# Mutating a nanobody against a DDE family transposase

The nanobody covered a face of β-strands and the neighbouring C-terminal tail of a DDE family transposase from Streptomycetaceae, of which this sequence may be one domain. The surface mixed aromatic and aliphatic side chains with several arginines. All structures and outcomes here came from prediction, and none was measured.

Target: MFAVELSFTVDRVGVPPSTETVEASVLRNGCGGRTRLEHLRVRRIAQAMFVVAFLAARTAGDASDFARRIGWQVSAELRHLQYIGQRVWTGDDF

Starting nanobody: QVQLQESGGGLVQAGGSLRLSCAASGNPVSEYPVGWYRQAPGKEREFVAGIHVVFILYADSVKGRFTISRDNAKNTVYLQMNSLKPEDTAVYYCAARLLGVEEKYWGQGTQVTVSS

Numbering ran sequentially along each chain, without an antibody scheme. At the start, the binder's CDR2 lay against the strands, while all three CDRs and the framework converged on target Phe94. Each step mutated the best design so far, the incumbent, and was compared with it.

## Step 1: R97H

R97H, in CDR3, gave a poorer predicted binder and was dropped. Binder Arg97 had hydrogen-bonded to the backbone of target Asp93, despite lying near the like-charged target Arg87. The shorter histidine may not have reached that backbone, but the variant could not be placed reliably.

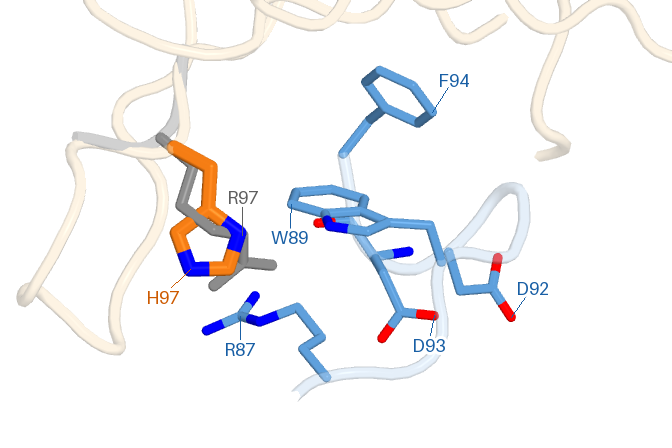
R97H near target Arg87, Asp93 and Phe94, with the old side chain gray, the new one orange and target residues blue. Only one of the repeated predictions is pictured each time, with dashes for its possible hydrogen bonds; only those that persist from model to model count as bonds in the text.

## Step 2: G35L and L99N

G35L in CDR1 and L99N in CDR3 brought a large predicted loss. Binder Gly35 had grazed target Phe94, and binder Leu99 had rested on target Phe50. Crowding at 35 or lost hydrophobic contact at 99 could have contributed, but no dependable complex emerged. The starting design stayed.

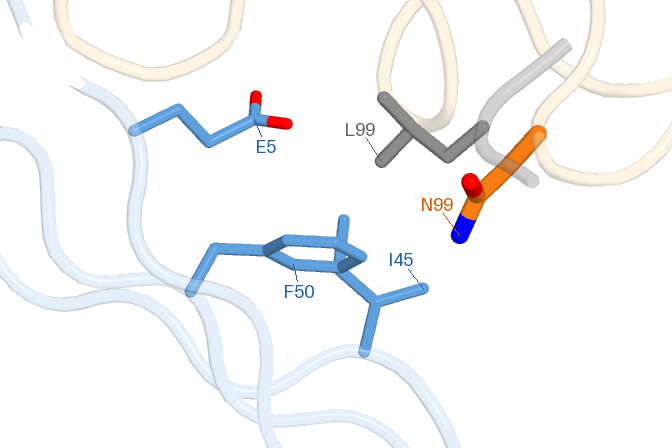
L99N laid onto the earlier pose, with target Glu5, Ile45 and Phe50.

## Step 3: R97I

Predicted affinity fell with R97I, which was set aside. Isoleucine removed the positive charge near target Arg87, but its side chain could not hydrogen-bond to target Asp93. The binding mode was uncertain; as with histidine, arginine's long polar reach seemed to outweigh any repulsion.

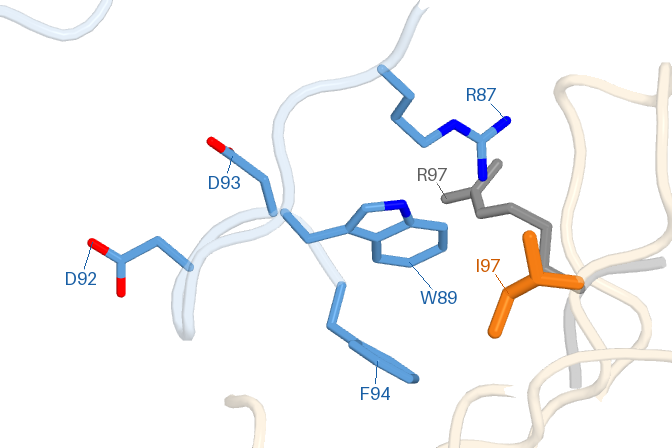
R97I beside target Arg87, Trp89, Asp93 and Phe94.

## Step 4: E31G, F55H, R97Y and L99N

E31G, F55H, R97Y and L99N, spanning all three CDRs, made a far poorer predicted binder and were discarded. Binder Glu31 had touched target Ile45, and binder Phe55 had sat among target Ala3, Val52, Phe54, Trp89 and Phe94. The variant made two hydrophobic positions polar and also gave up binder Arg97. It had no trustworthy pose, and no single mutation could be blamed.

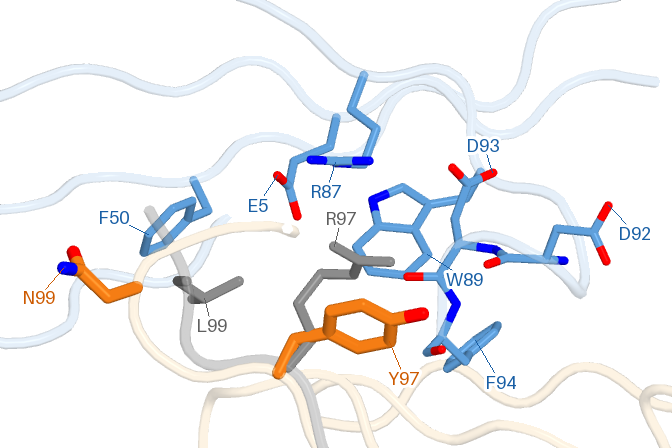
R97Y and L99N laid onto the earlier pose, with target Glu5, Phe50, Arg87 and Asp93.

## Step 5: V54P

Predicted affinity rose with V54P in CDR2, and this variant became the incumbent. Binder Val54 had lain against target Arg41, Arg43 and Val52; the proline met target His39 and Phe54 in a shifted pose. Binder Phe55 gained target Met1 and Phe2. Binder His52 reached target Arg41 but lost target Phe94 and its hydrogen bond to target Glu5. Proline restricts the backbone and may have favored this new seating of the loop.

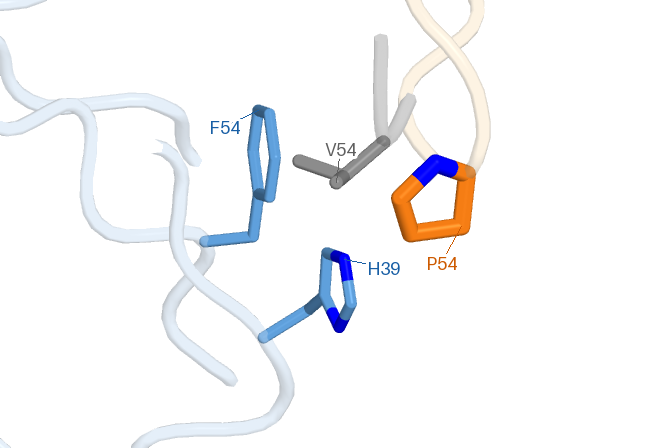
V54P with target His39 and Phe54, the old binder laid onto the new pose.

## Step 6: H52Y

H52Y, also in CDR2, was a predicted gain and was carried forward. The tyrosine kept histidine's contacts with target Arg41, Phe54 and Trp89 and added target Val52, so its larger ring probably filled this largely hydrophobic patch better. Elsewhere, binder Glu31 formed a salt bridge with target Arg43, and the backbone of binder Gly100 hydrogen-bonded to target Glu5.

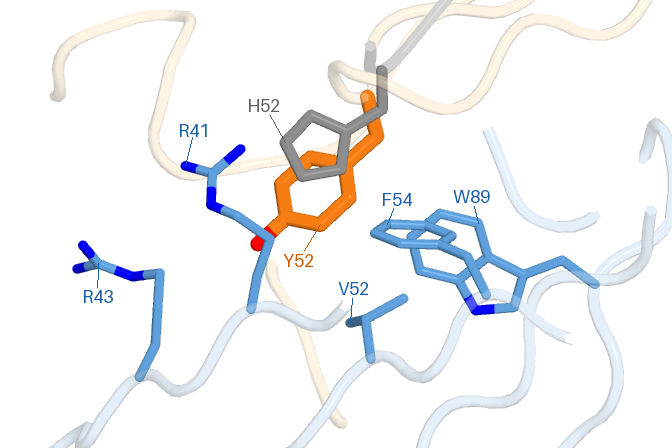
H52Y among target Arg41, Val52, Phe54 and Trp89.

## Step 7: G100L

G100L in CDR3 was expected to reduce affinity sharply and was not kept. Leucine reached target Ile45 and Phe50, but glycine's backbone hydrogen bond to target Glu5 disappeared, as did contacts of binder Leu99 with target Glu5 and binder Phe55 with target Trp89. The loop may have depended on glycine's small size or backbone freedom.

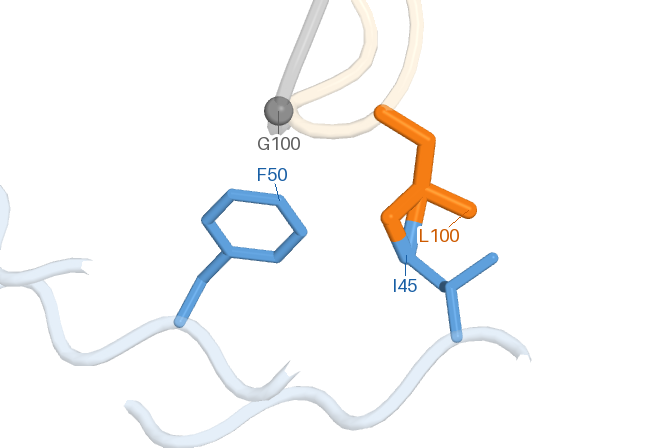
G100L with target Ile45 and Phe50, the old binder laid onto the new pose.

## Step 8: L99S

With L99S, predicted affinity fell steeply, and the incumbent stood. Binder Leu99 had by now nestled among target Glu5, Arg43, Phe50, Val52 and Trp89, whereas serine only brushed Arg43. Binder Glu31 also lost its salt bridge. This single mutation suggested that the site needed leucine's nonpolar bulk.

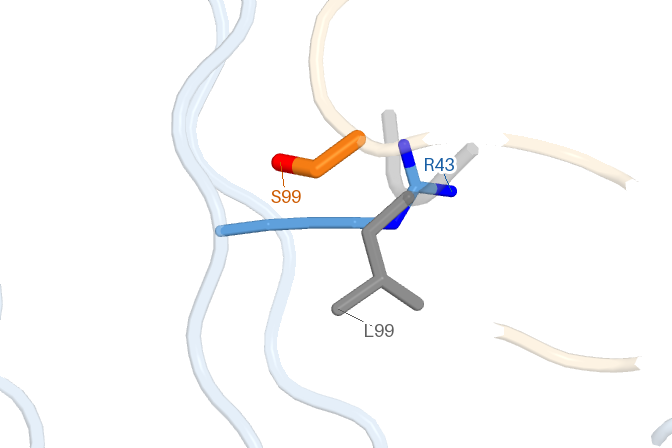
L99S with target Arg43, the old binder laid onto the new pose.

## Step 9: P33Q and F55G

P33Q in CDR1 with F55G in CDR2 gave a poorer predicted binder, and neither was retained. Binder Gln33 preserved proline's contacts with target Trp89 and Phe94 and added a hydrogen bond to the backbone of target Asp93. Binder Gly55 merely skimmed target His39 and Phe54, where phenylalanine had spanned the target's N-terminus and aromatic cluster. That lost packing was a plausible cause, though it was not tested alone.

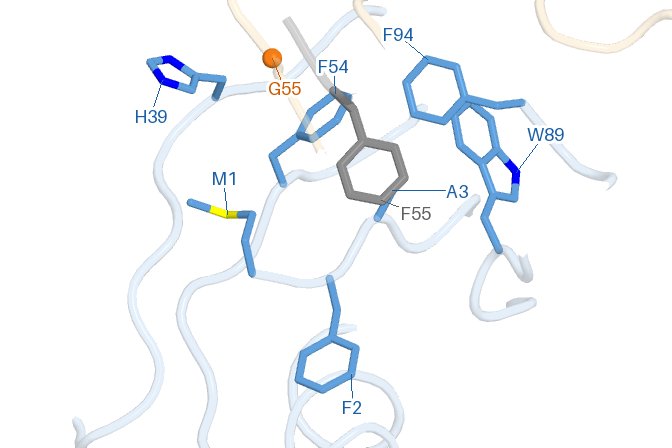
F55G amid target Met1, Phe2, Ala3, Phe54, Trp89 and Phe94.

## Step 10: E31N and V101E

Predicted affinity increased with E31N in CDR1 and V101E in CDR3, and both entered the incumbent. Binder Asn31 replaced the salt bridge to target Arg43 with a hydrogen bond. Binder Glu101 hardly met target Arg87, to which valine's backbone had hydrogen-bonded. The relocated negative charge may have suited the nearby arginines, but the contacts did not explain the gain.

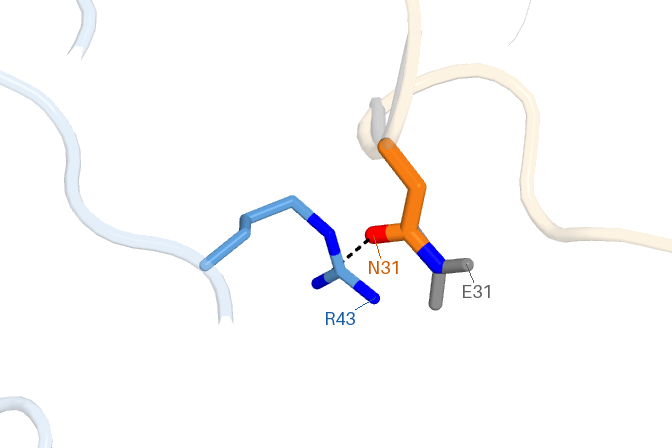
E31N beside target Arg43.

## Step 11: K104R

K104R in CDR3 was a predicted loss, so lysine stayed. Both side chains lay against target Phe94 and hydrogen-bonded to the backbones of target Asp92 and Phe94. The differences came elsewhere: target Arg43 exchanged binder Asn31 for binder Leu98 and Leu99, and binder Tyr52 lost target Val52. Any cost may have come from that rearrangement.

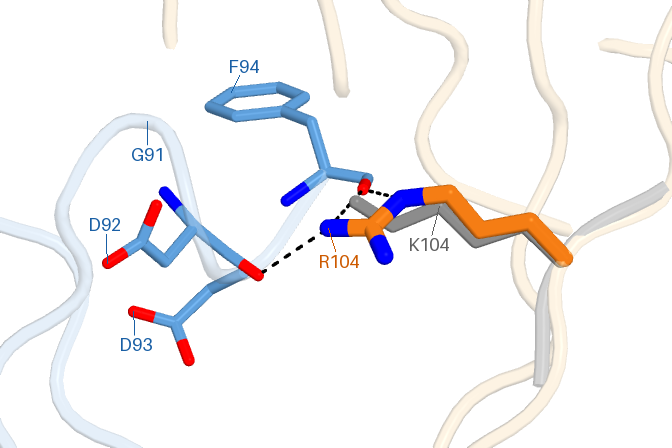
K104R with target Gly91 through Phe94, the old binder laid onto the new pose.

## Step 12: S30L, G35A, G50Q and R97Q

Predicted affinity decreased greatly with S30L, G35A, G50Q and R97Q, leaving the incumbent unchanged. The backbone of binder Ser30 had hydrogen-bonded to target Arg41, and binder Gly35 and Gly50 had bordered target Phe94. Binder Arg97 had held a salt bridge to target Glu5 as well as its bond to the tail. Crowding around target Phe94 and removal of the arginine were possible causes, but the variant's placement was too uncertain to tell.

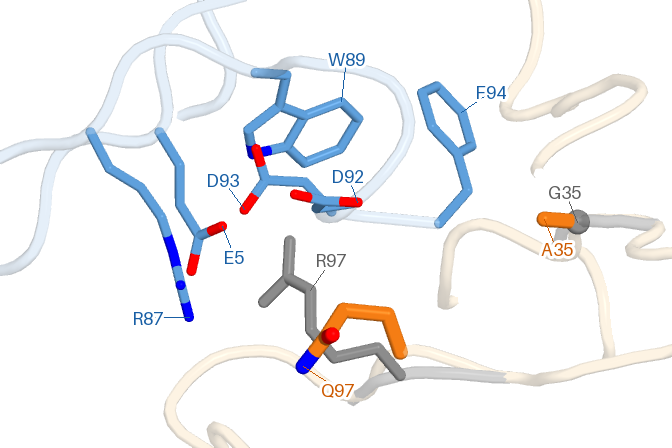
R97Q and G35A laid onto the earlier pose, with target Glu5, Arg87, Asp93 and Phe94.

## Step 13: N31D, V34P, I51K and L99I

N31D, V34P, I51K and L99I produced a large predicted loss and were rejected. Binder Asn31 and Leu99 had both engaged target Arg43, while binder Val34 and Ile51 had scarcely reached target Phe94. The latter two positions usually face a nanobody's core, so proline and lysine may have disturbed the fold. With no credible pose and four simultaneous mutations, the cause remained open.

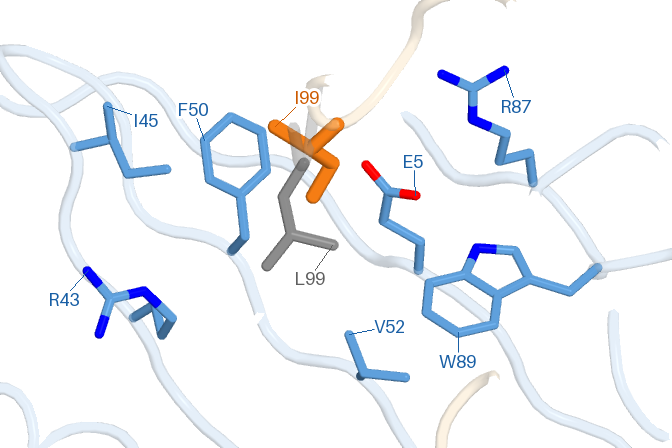
L99I laid onto the earlier pose, with target Glu5, Arg43, Phe50, Val52 and Trp89.

## Step 14: F55W

F55W was expected to reduce affinity and was not adopted. Tryptophan retained target Ala3, Phe54, Trp89 and Phe94 but lost Met1 and Phe2, and binder Lys104 lost its hydrogen bond to target Phe94. The bulkier ring perhaps fitted less comfortably between the target's two termini.

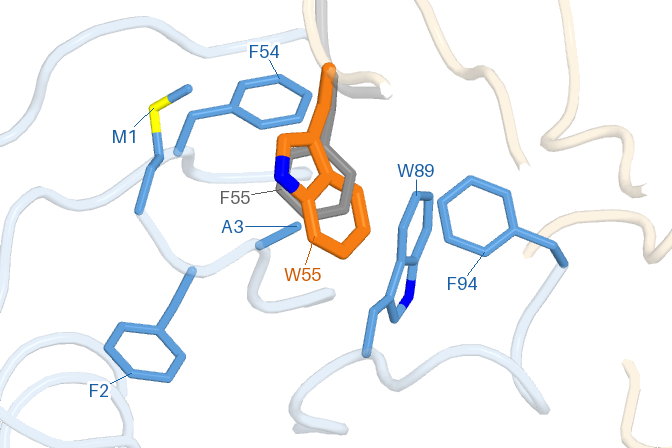
F55W among target Met1, Phe2, Ala3, Phe54, Trp89 and Phe94.

## Step 15: P33A, P54V, F55L and K104R

P33A, P54V, F55L and K104R together made a better predicted binder, which became the incumbent. Binder Ala33 and Arg104 kept their predecessors' contacts with the tail. Binder Leu55 held target Ala3, Phe54, Trp89 and Phe94, while the restored binder Val54 kept target His39 and Phe54 and added Met1. Binder Tyr52 gained target Phe94 and binder Val53 gained target His39 and Arg41, although binder Ser30 and Asn31 lost their hydrogen bonds.

CDR2 may have settled more closely, but no mutation could be credited individually. K104R alone had been a predicted loss, so its effect was either outweighed or altered here. Leucine at 55 touched the same target residues as tryptophan had, showing that contacts alone did not determine the outcome.

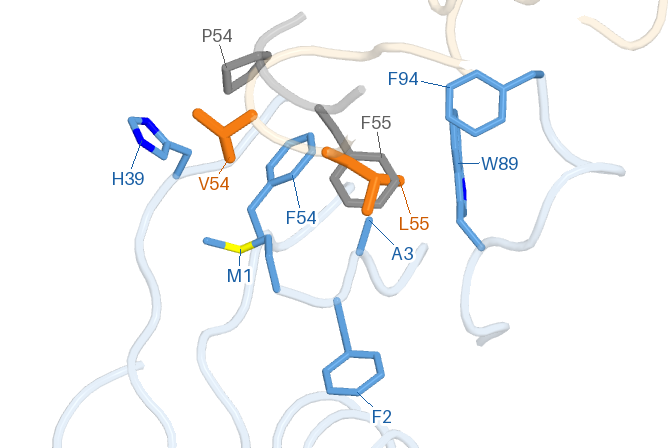
F55L and P54V with target Met1, Ala3, His39, Phe54, Trp89 and Phe94.

## Step 16: G50A

Predicted affinity decreased with G50A in CDR2, and glycine was retained. Alanine pressed against target Phe94, which glycine had only skirted. Despite some new contacts elsewhere, binder Phe47 lost target Phe94 and binder Leu55 lost target Trp89. Even a methyl group seemed to take up room that the tail needed.

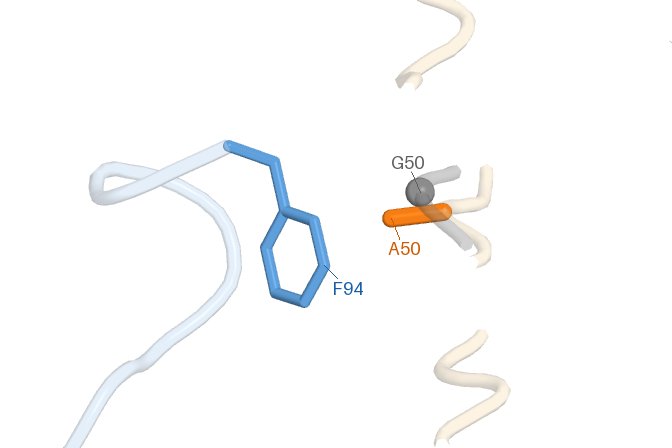
G50A beside target Phe94.

## Step 17: Y52R

Y52R gave a far poorer predicted binder and was discarded. Binder Tyr52 had lain among target Val52, Phe54, Trp89 and Phe94, and the arginine variant found no convincing placement. A flexible, positive side chain probably suited neither this hydrophobic patch nor the target arginines beside it.

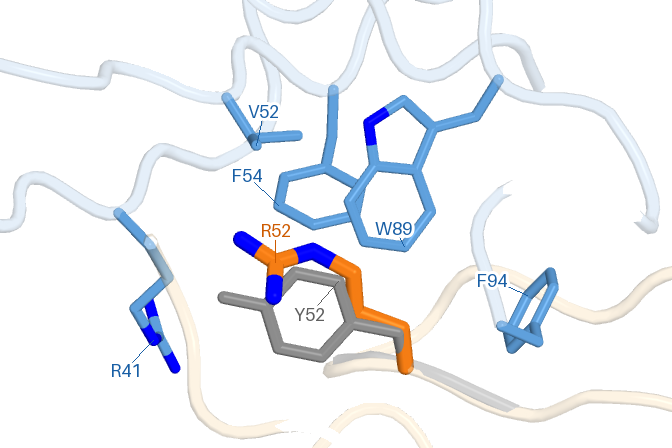
Y52R laid onto the earlier pose, with target Arg41, Val52, Phe54, Trp89 and Phe94.

## The resulting design

The best design came from step 15 and was a far better predicted binder than the start, with a confidently modelled interface. It carried E31N, P33A, H52Y, F55L, V101E and K104R; position 54 had returned to valine.

Final nanobody: QVQLQESGGGLVQAGGSLRLSCAASGNPVSNYAVGWYRQAPGKEREFVAGIYVVLILYADSVKGRFTISRDNAKNTVYLQMNSLKPEDTAVYYCAARLLGEEERYWGQGTQVTVSS

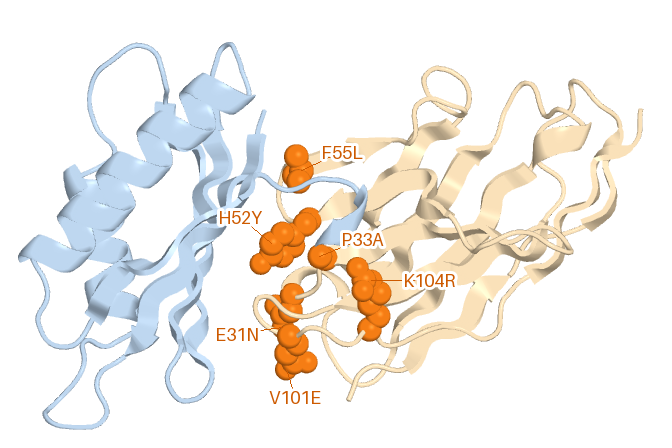
The whole final complex, with the target pale blue, the binder pale orange and side chains that differ from the start as orange spheres.

## What this target wanted from a binder

The predictions favored hydrophobic cover over target Phe54, Trp89 and Phe94. At binder position 52, tyrosine outperformed histidine and arginine. Position 55 did best in designs with phenylalanine or leucine, supported by valine at 53 and proline or valine at 54. Binder Leu99 supplied a second nonpolar anchor at target Phe50 and Val52.

Around that core, the models favored long hydrogen-bond donors to the backbone of the target's tail: arginine at binder position 97, and lysine or arginine at 104, depending on context. Framework Tyr37 and Phe47 helped hold the tail, and binder Glu101 ended in a salt bridge with target Arg43, though these contributions were not isolated.

The predictions argued against replacing binder Arg97, making position 99 small and polar, or putting arginine at 52 or tryptophan at 55. They also favored keeping binder Gly50 and Gly100, where added side chains made new contacts but lowered predicted affinity.